The target was a ferric uptake regulator family protein.

Target sequence: METGSLLSEFFRAIQNNPCIGPSHVSFYAALIELQKEKGYKEPIVIKRIEVMSMARIAGISTYHRLLKDLVAGGYIRYEARFDRKGSRVYL

Starting nanobody (numbered sequentially along the chain): QVQLVESGGGLVQAGGSLRLSCAVSGRTLSIKAVGWFRQAPGKEREFVATISWNFGSTLYADSVKGRFTISRDTAKNMVFLQMNSLKIEDTALYYCAVNLEPLRYYVTSESEASYWGQGTQVTVSS

Binding was judged from the interfaces of predicted structures, so structures and outcomes alike were computed, not measured.

## Design 1

Mutating the binder's S to F at position 30, in CDR1, was predicted to diminish binding. The serine had only grazed target R77 and Y90, and the mutant could not be placed reliably. A bulky ring may have disturbed the neighbouring binder residues, whose backbones hydrogen-bonded to R77. The starting sequence remained the working design.

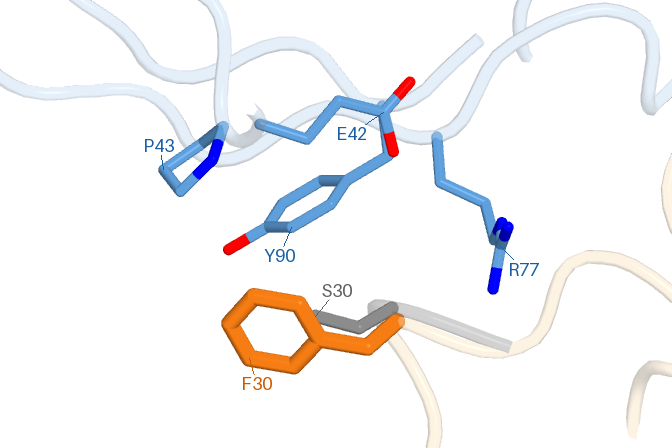
S to F at position 30, with the old side chain gray, the new one orange, and target E42, P43, R77 and Y90 blue. Each close-up shows one of several predicted models, with close polar atoms joined by dashes; the text counts only contacts that most of the models share.

## Design 2

In CDR3, Y to E at position 106 was predicted to boost binding. The tyrosine had brushed target E9, and the glutamate met target M1 just as lightly. Elsewhere, binder P102 gained packing against target Y40, so the benefit may have been indirect. This became the working design.

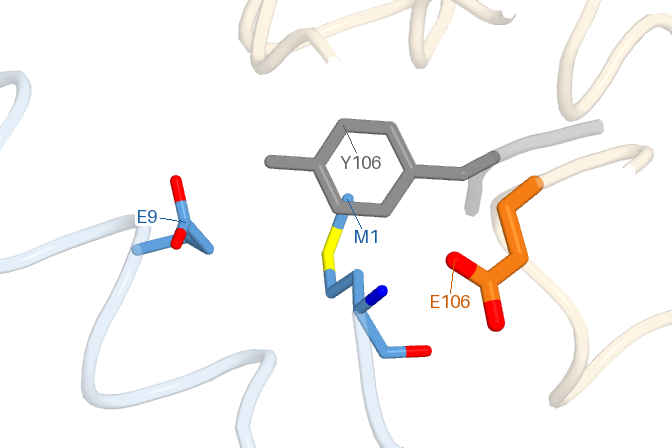
Y to E at position 106, near target M1 and E9.

## Design 3

P to H at position 102, in CDR3, was predicted to be strongly deleterious. The proline had rested against target Y40 and E42, whereas histidine gave no dependable complex. Proline's compact, rigid ring probably both fitted this surface and shaped the loop. The mutation was dropped.

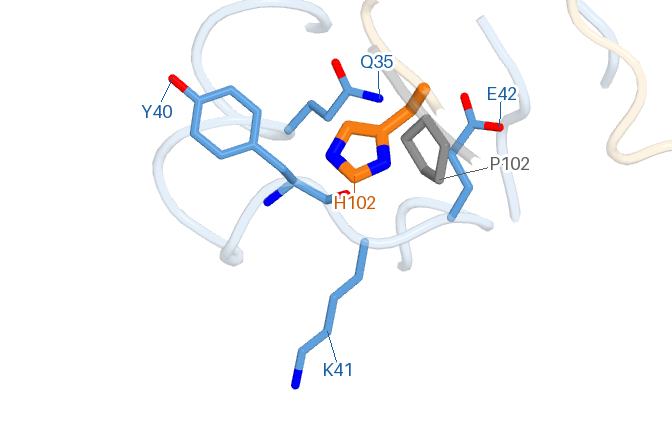
P to H at position 102, with target Q35, Y40, K41 and E42.

## Design 4

Together, K to E at position 32 (CDR1), S to R at position 57 (CDR2) and P to L at position 102 (CDR3) were predicted to diminish binding sharply. Binder K32 had formed a salt bridge with target E42, binder S57 had hydrogen-bonded to target E9, and the proline had lain against target Y40 and E42. No convincing arrangement replaced these contacts. Repulsion between the new glutamate and E42 was one plausible cause, but the effects could not be separated.

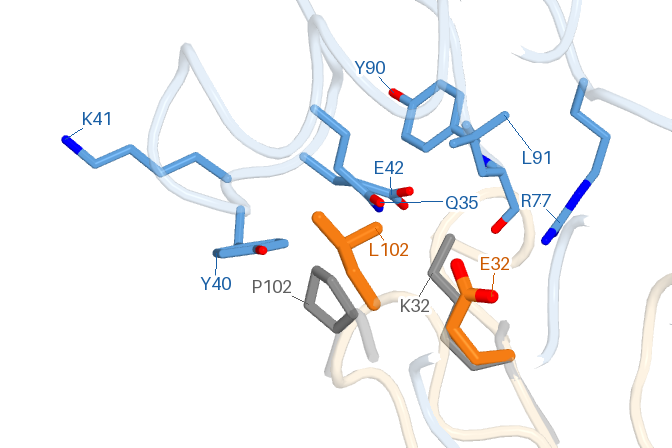
P to L at position 102 and K to E at position 32, overlaid on the earlier pose beside target Y40, E42 and R77.

## Design 5

S to N at position 52 and N to I at position 54 (CDR2), with N to T at position 99 (CDR3), were predicted to be highly deleterious. Of the original residues, only N54 had made steady contact, a hydrogen bond to target R77. An isoleucine side chain cannot form that bond, which may partly explain the mutant's uncertain placement.

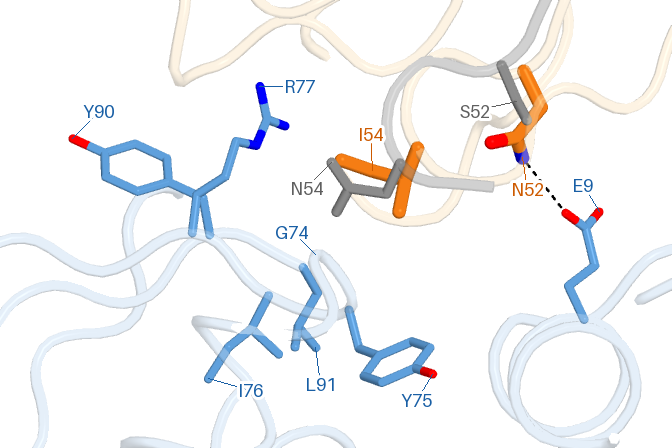
N to I at position 54 and S to N at position 52, with target Y75, R77 and Y90.

## Design 6

Binding was predicted to diminish greatly with Y to R at position 105, in CDR3. The aromatic ring had packed against target L6, and with arginine the binder found no well-defined position. A charged side chain was presumably a poor partner for this hydrophobic helix residue.

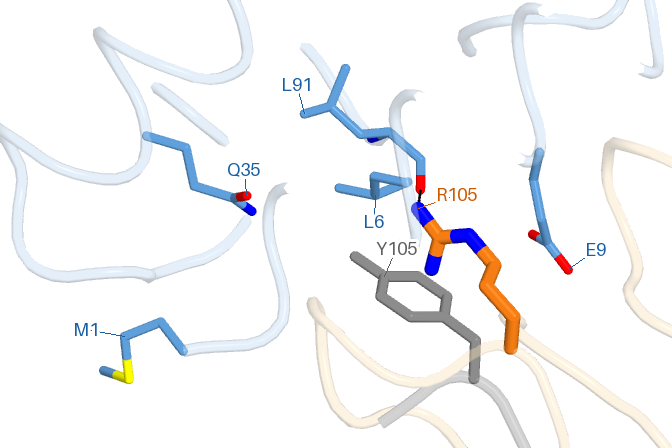
Y to R at position 105, with target L6, E9 and Q35.

## Design 7

K to R at position 32, in CDR1, was predicted to be severely deleterious. The lysine had paired with target E42 and hydrogen-bonded to the backbone of target L91, while lying close to the target's positively charged R77. Arginine kept the charge but yielded no reliable complex, suggesting that its larger guanidinium group fitted poorly among these neighbours.

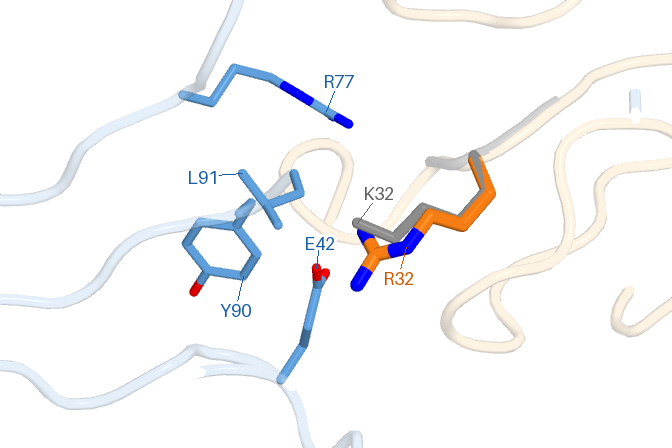
K to R at position 32, overlaid on the earlier pose beside target E42, R77 and L91.

## Design 8

The CDR3 mutation P to W at position 102 was predicted to diminish binding substantially. Proline's packing against target Y40 and E42 gave way to an unresolved interface. As with histidine, a larger aromatic side chain apparently could not substitute for proline's shape or backbone constraint.

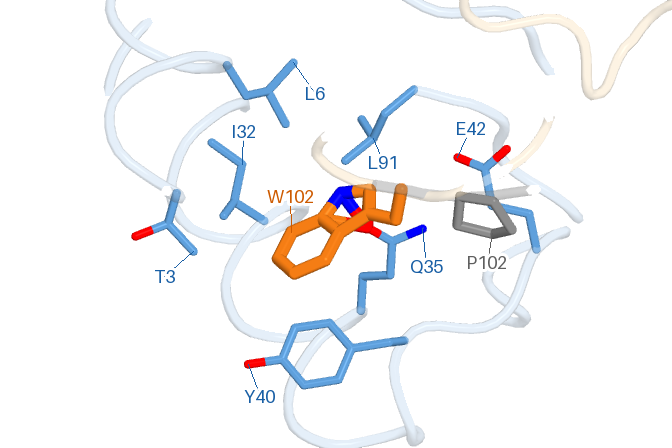
P to W at position 102, with target Q35, Y40 and E42.

## Design 9

Combining L to D at position 29 and S to E at position 30 (CDR1) with N to W at position 54 (CDR2) was predicted to be strongly deleterious. Binder L29 had packed against target R77 and Y90, which S30 only skimmed, and binder N54 had hydrogen-bonded to R77. The mutant had no credible binding mode. Lost hydrophobic packing or the bulk of tryptophan may have outweighed any attraction between the new acids and R77.

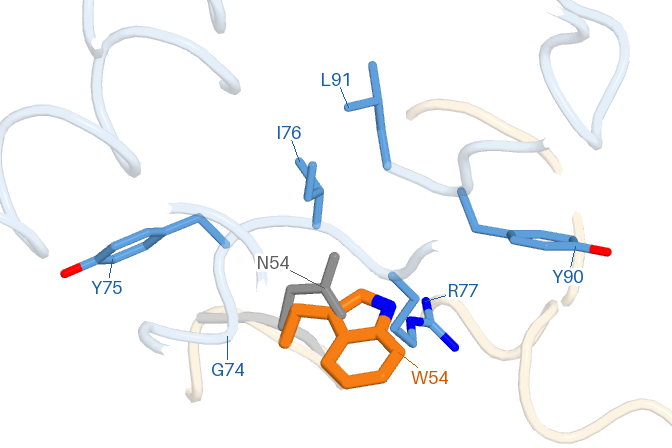
N to W at position 54, overlaid on the earlier pose beside target Y75, R77 and Y90.

## Design 10

L to P at position 29, N to I at position 54 and L to E at position 100, one in each CDR, were predicted to diminish binding steeply. Binder L100 had lacked steady contacts, but the L29 backbone and N54 had both hydrogen-bonded to target R77. The new complex was poorly defined, possibly because proline distorted CDR1 or isoleucine removed a polar contact.

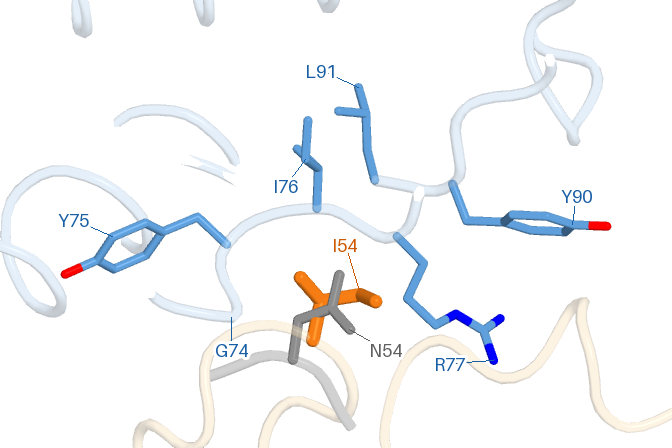
N to I at position 54, with target Y75, R77 and Y90.

## Design 11

A strongly deleterious effect was predicted for L to F at position 29 (CDR1), S to P at position 52 (CDR2) and L to F at position 103 (CDR3). The first leucine had lain against target R77 and Y90, and the second against target Y40, while the serine had no stable contact. The mutant's placement was unreliable. Larger rings may have crowded these sites, or proline may have reshaped CDR2.

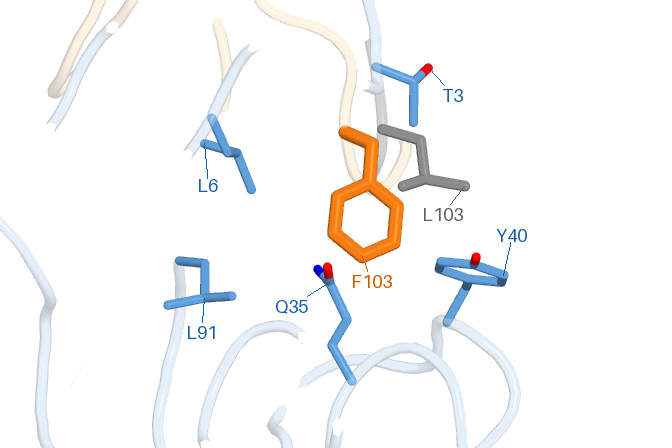
L to F at position 103, overlaid on the earlier pose beside target L6, Q35 and Y40.

## Design 12

W to E at position 53 and S to R at position 57 (CDR2), plus Y to M at position 105 (CDR3), were predicted to diminish binding greatly. The original residues had, respectively, grazed target R77, hydrogen-bonded to target E9 and packed against target L6. No trustworthy complex emerged, and no single mutation could be blamed. The working design still carried only the mutation at position 106.

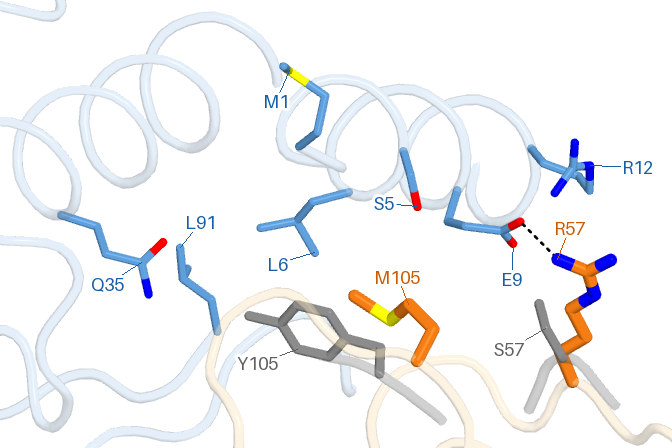
Y to M at position 105 and S to R at position 57, with target L6, E9 and Q35.

## Design 13

F to L at position 55, in CDR2, was predicted to be beneficial. Leucine kept the packing against target helix residues E9, F10 and A13 and also reached target Y75, a contact phenylalanine had made in the starting design but not the working one. Neighbouring binder N54 gained packing against Y75 and a hydrogen bond to the target Y90 backbone, although binder P102 lost its packing against target Y40. The smaller hydrophobic side chain may have let CDR2 settle more closely. The mutation joined the working design.

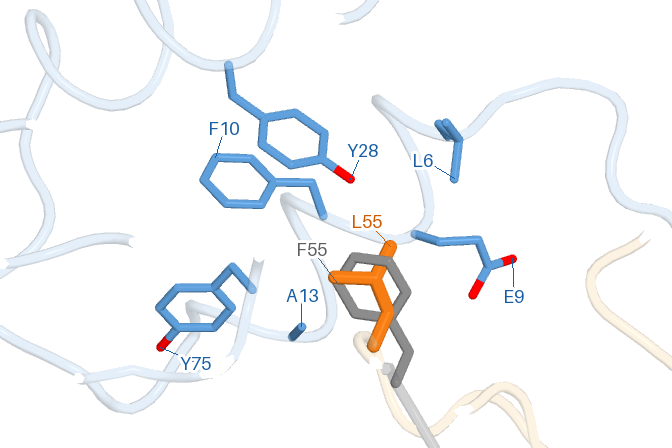
F to L at position 55, with target E9, F10, A13 and Y75.

## Design 14

L to M at position 59 (CDR2), with E to N at position 101 and E to S at position 106 (CDR3), was predicted to boost binding greatly. Methionine packed against target M1, where leucine had made no steady contact. Position 101 had no lasting contact before or after, and S106 only brushed M1, whose backbone the glutamate had hydrogen-bonded in the working design. Binder P102 regained target Y40. The added packing, or less negative charge near an acidic target surface, may have helped, but no mutation was tested alone. All three were carried forward.

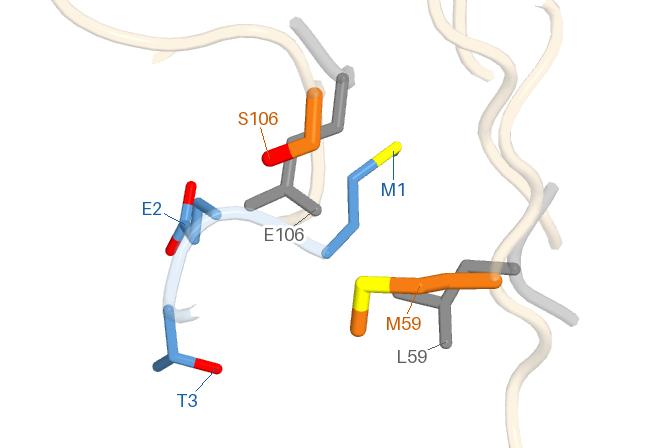
E to S at position 106 and L to M at position 59, with target M1, E2 and T3.

## Design 15

T to F at position 50 and N to T at position 54 (CDR2), with T to L at position 108 (CDR3), were predicted to be highly deleterious. Neither original threonine had steadily engaged the target, whereas binder N54 had packed against target Y75 and R77 and hydrogen-bonded to R77 and the Y90 backbone. Disrupting this network could explain the ill-defined complex, although the other mutations may have contributed.

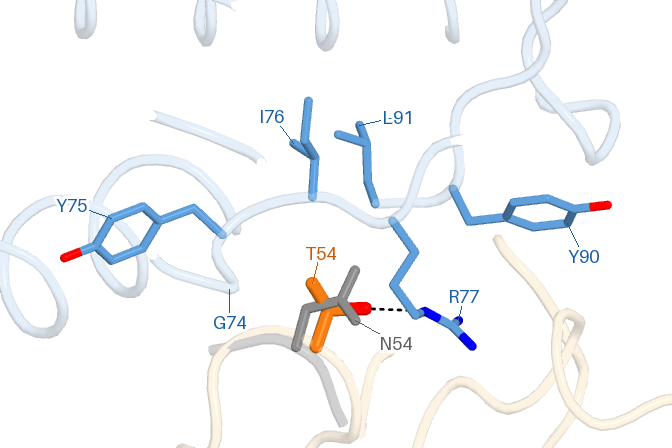
N to T at position 54, with target Y75, R77 and Y90.

## Design 16

N to H at position 54, in CDR2, was predicted to diminish binding severely. Asparagine had contacted target Y75, R77 and Y90, and replacing it alone left the binder without a dependable position. Histidine is also polar, but its ring probably could not reproduce the amide's hydrogen-bond geometry.

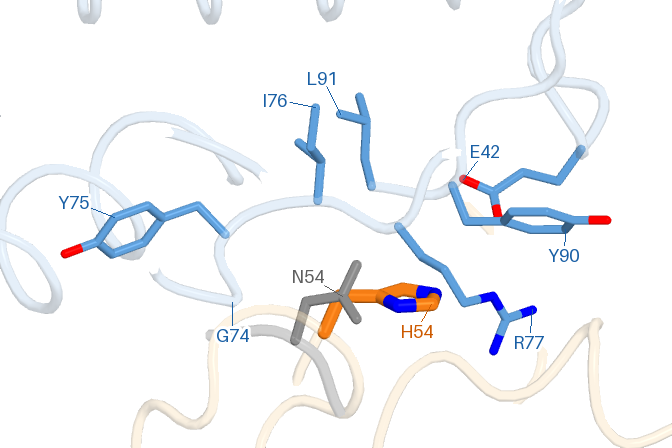
N to H at position 54, with target Y75, R77, Y90 and L91.

## Final design

Design 14 was the best overall and was predicted to bind far better than the start. It carried F to L at position 55, L to M at position 59, E to N at position 101 and Y to S at position 106.

Final sequence: QVQLVESGGGLVQAGGSLRLSCAVSGRTLSIKAVGWFRQAPGKEREFVATISWNLGSTMYADSVKGRFTISRDTAKNMVFLQMNSLKIEDTALYYCAVNLNPLRYSVTSESEASYWGQGTQVTVSS

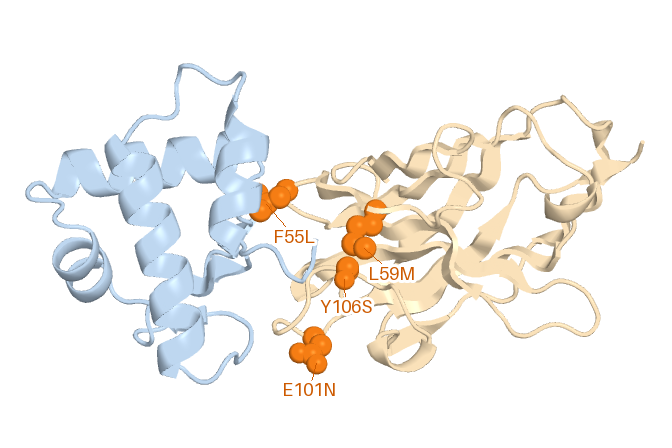
The final complex, with the target pale blue, the binder pale orange and side chains differing from the start as orange spheres.

## What the predictions favored

The predictions favored a CDR1 whose backbone at T28, L29 and I31 hydrogen-bonded to target R77, with leucine at position 29 covering target strand residues R77, E79 and Y90, and lysine at position 32 pairing with target E42. In CDR2, they favored asparagine's small amide at position 54 and leucine at position 55 against the target helix, accompanied by S57 bonding to target E9 and M59 against target M1. In the preferred CDR3, P102 and L103 met target Y40, R104 formed a salt bridge with target E2, and Y105 engaged target L6 and Q35.

Single mutations argued against phenylalanine at position 30, arginine at 32 or 105, histidine at 54, and histidine or tryptophan at 102. Every design replacing binder L29, S57 or L103 was also disfavored, although these positions were changed only alongside others.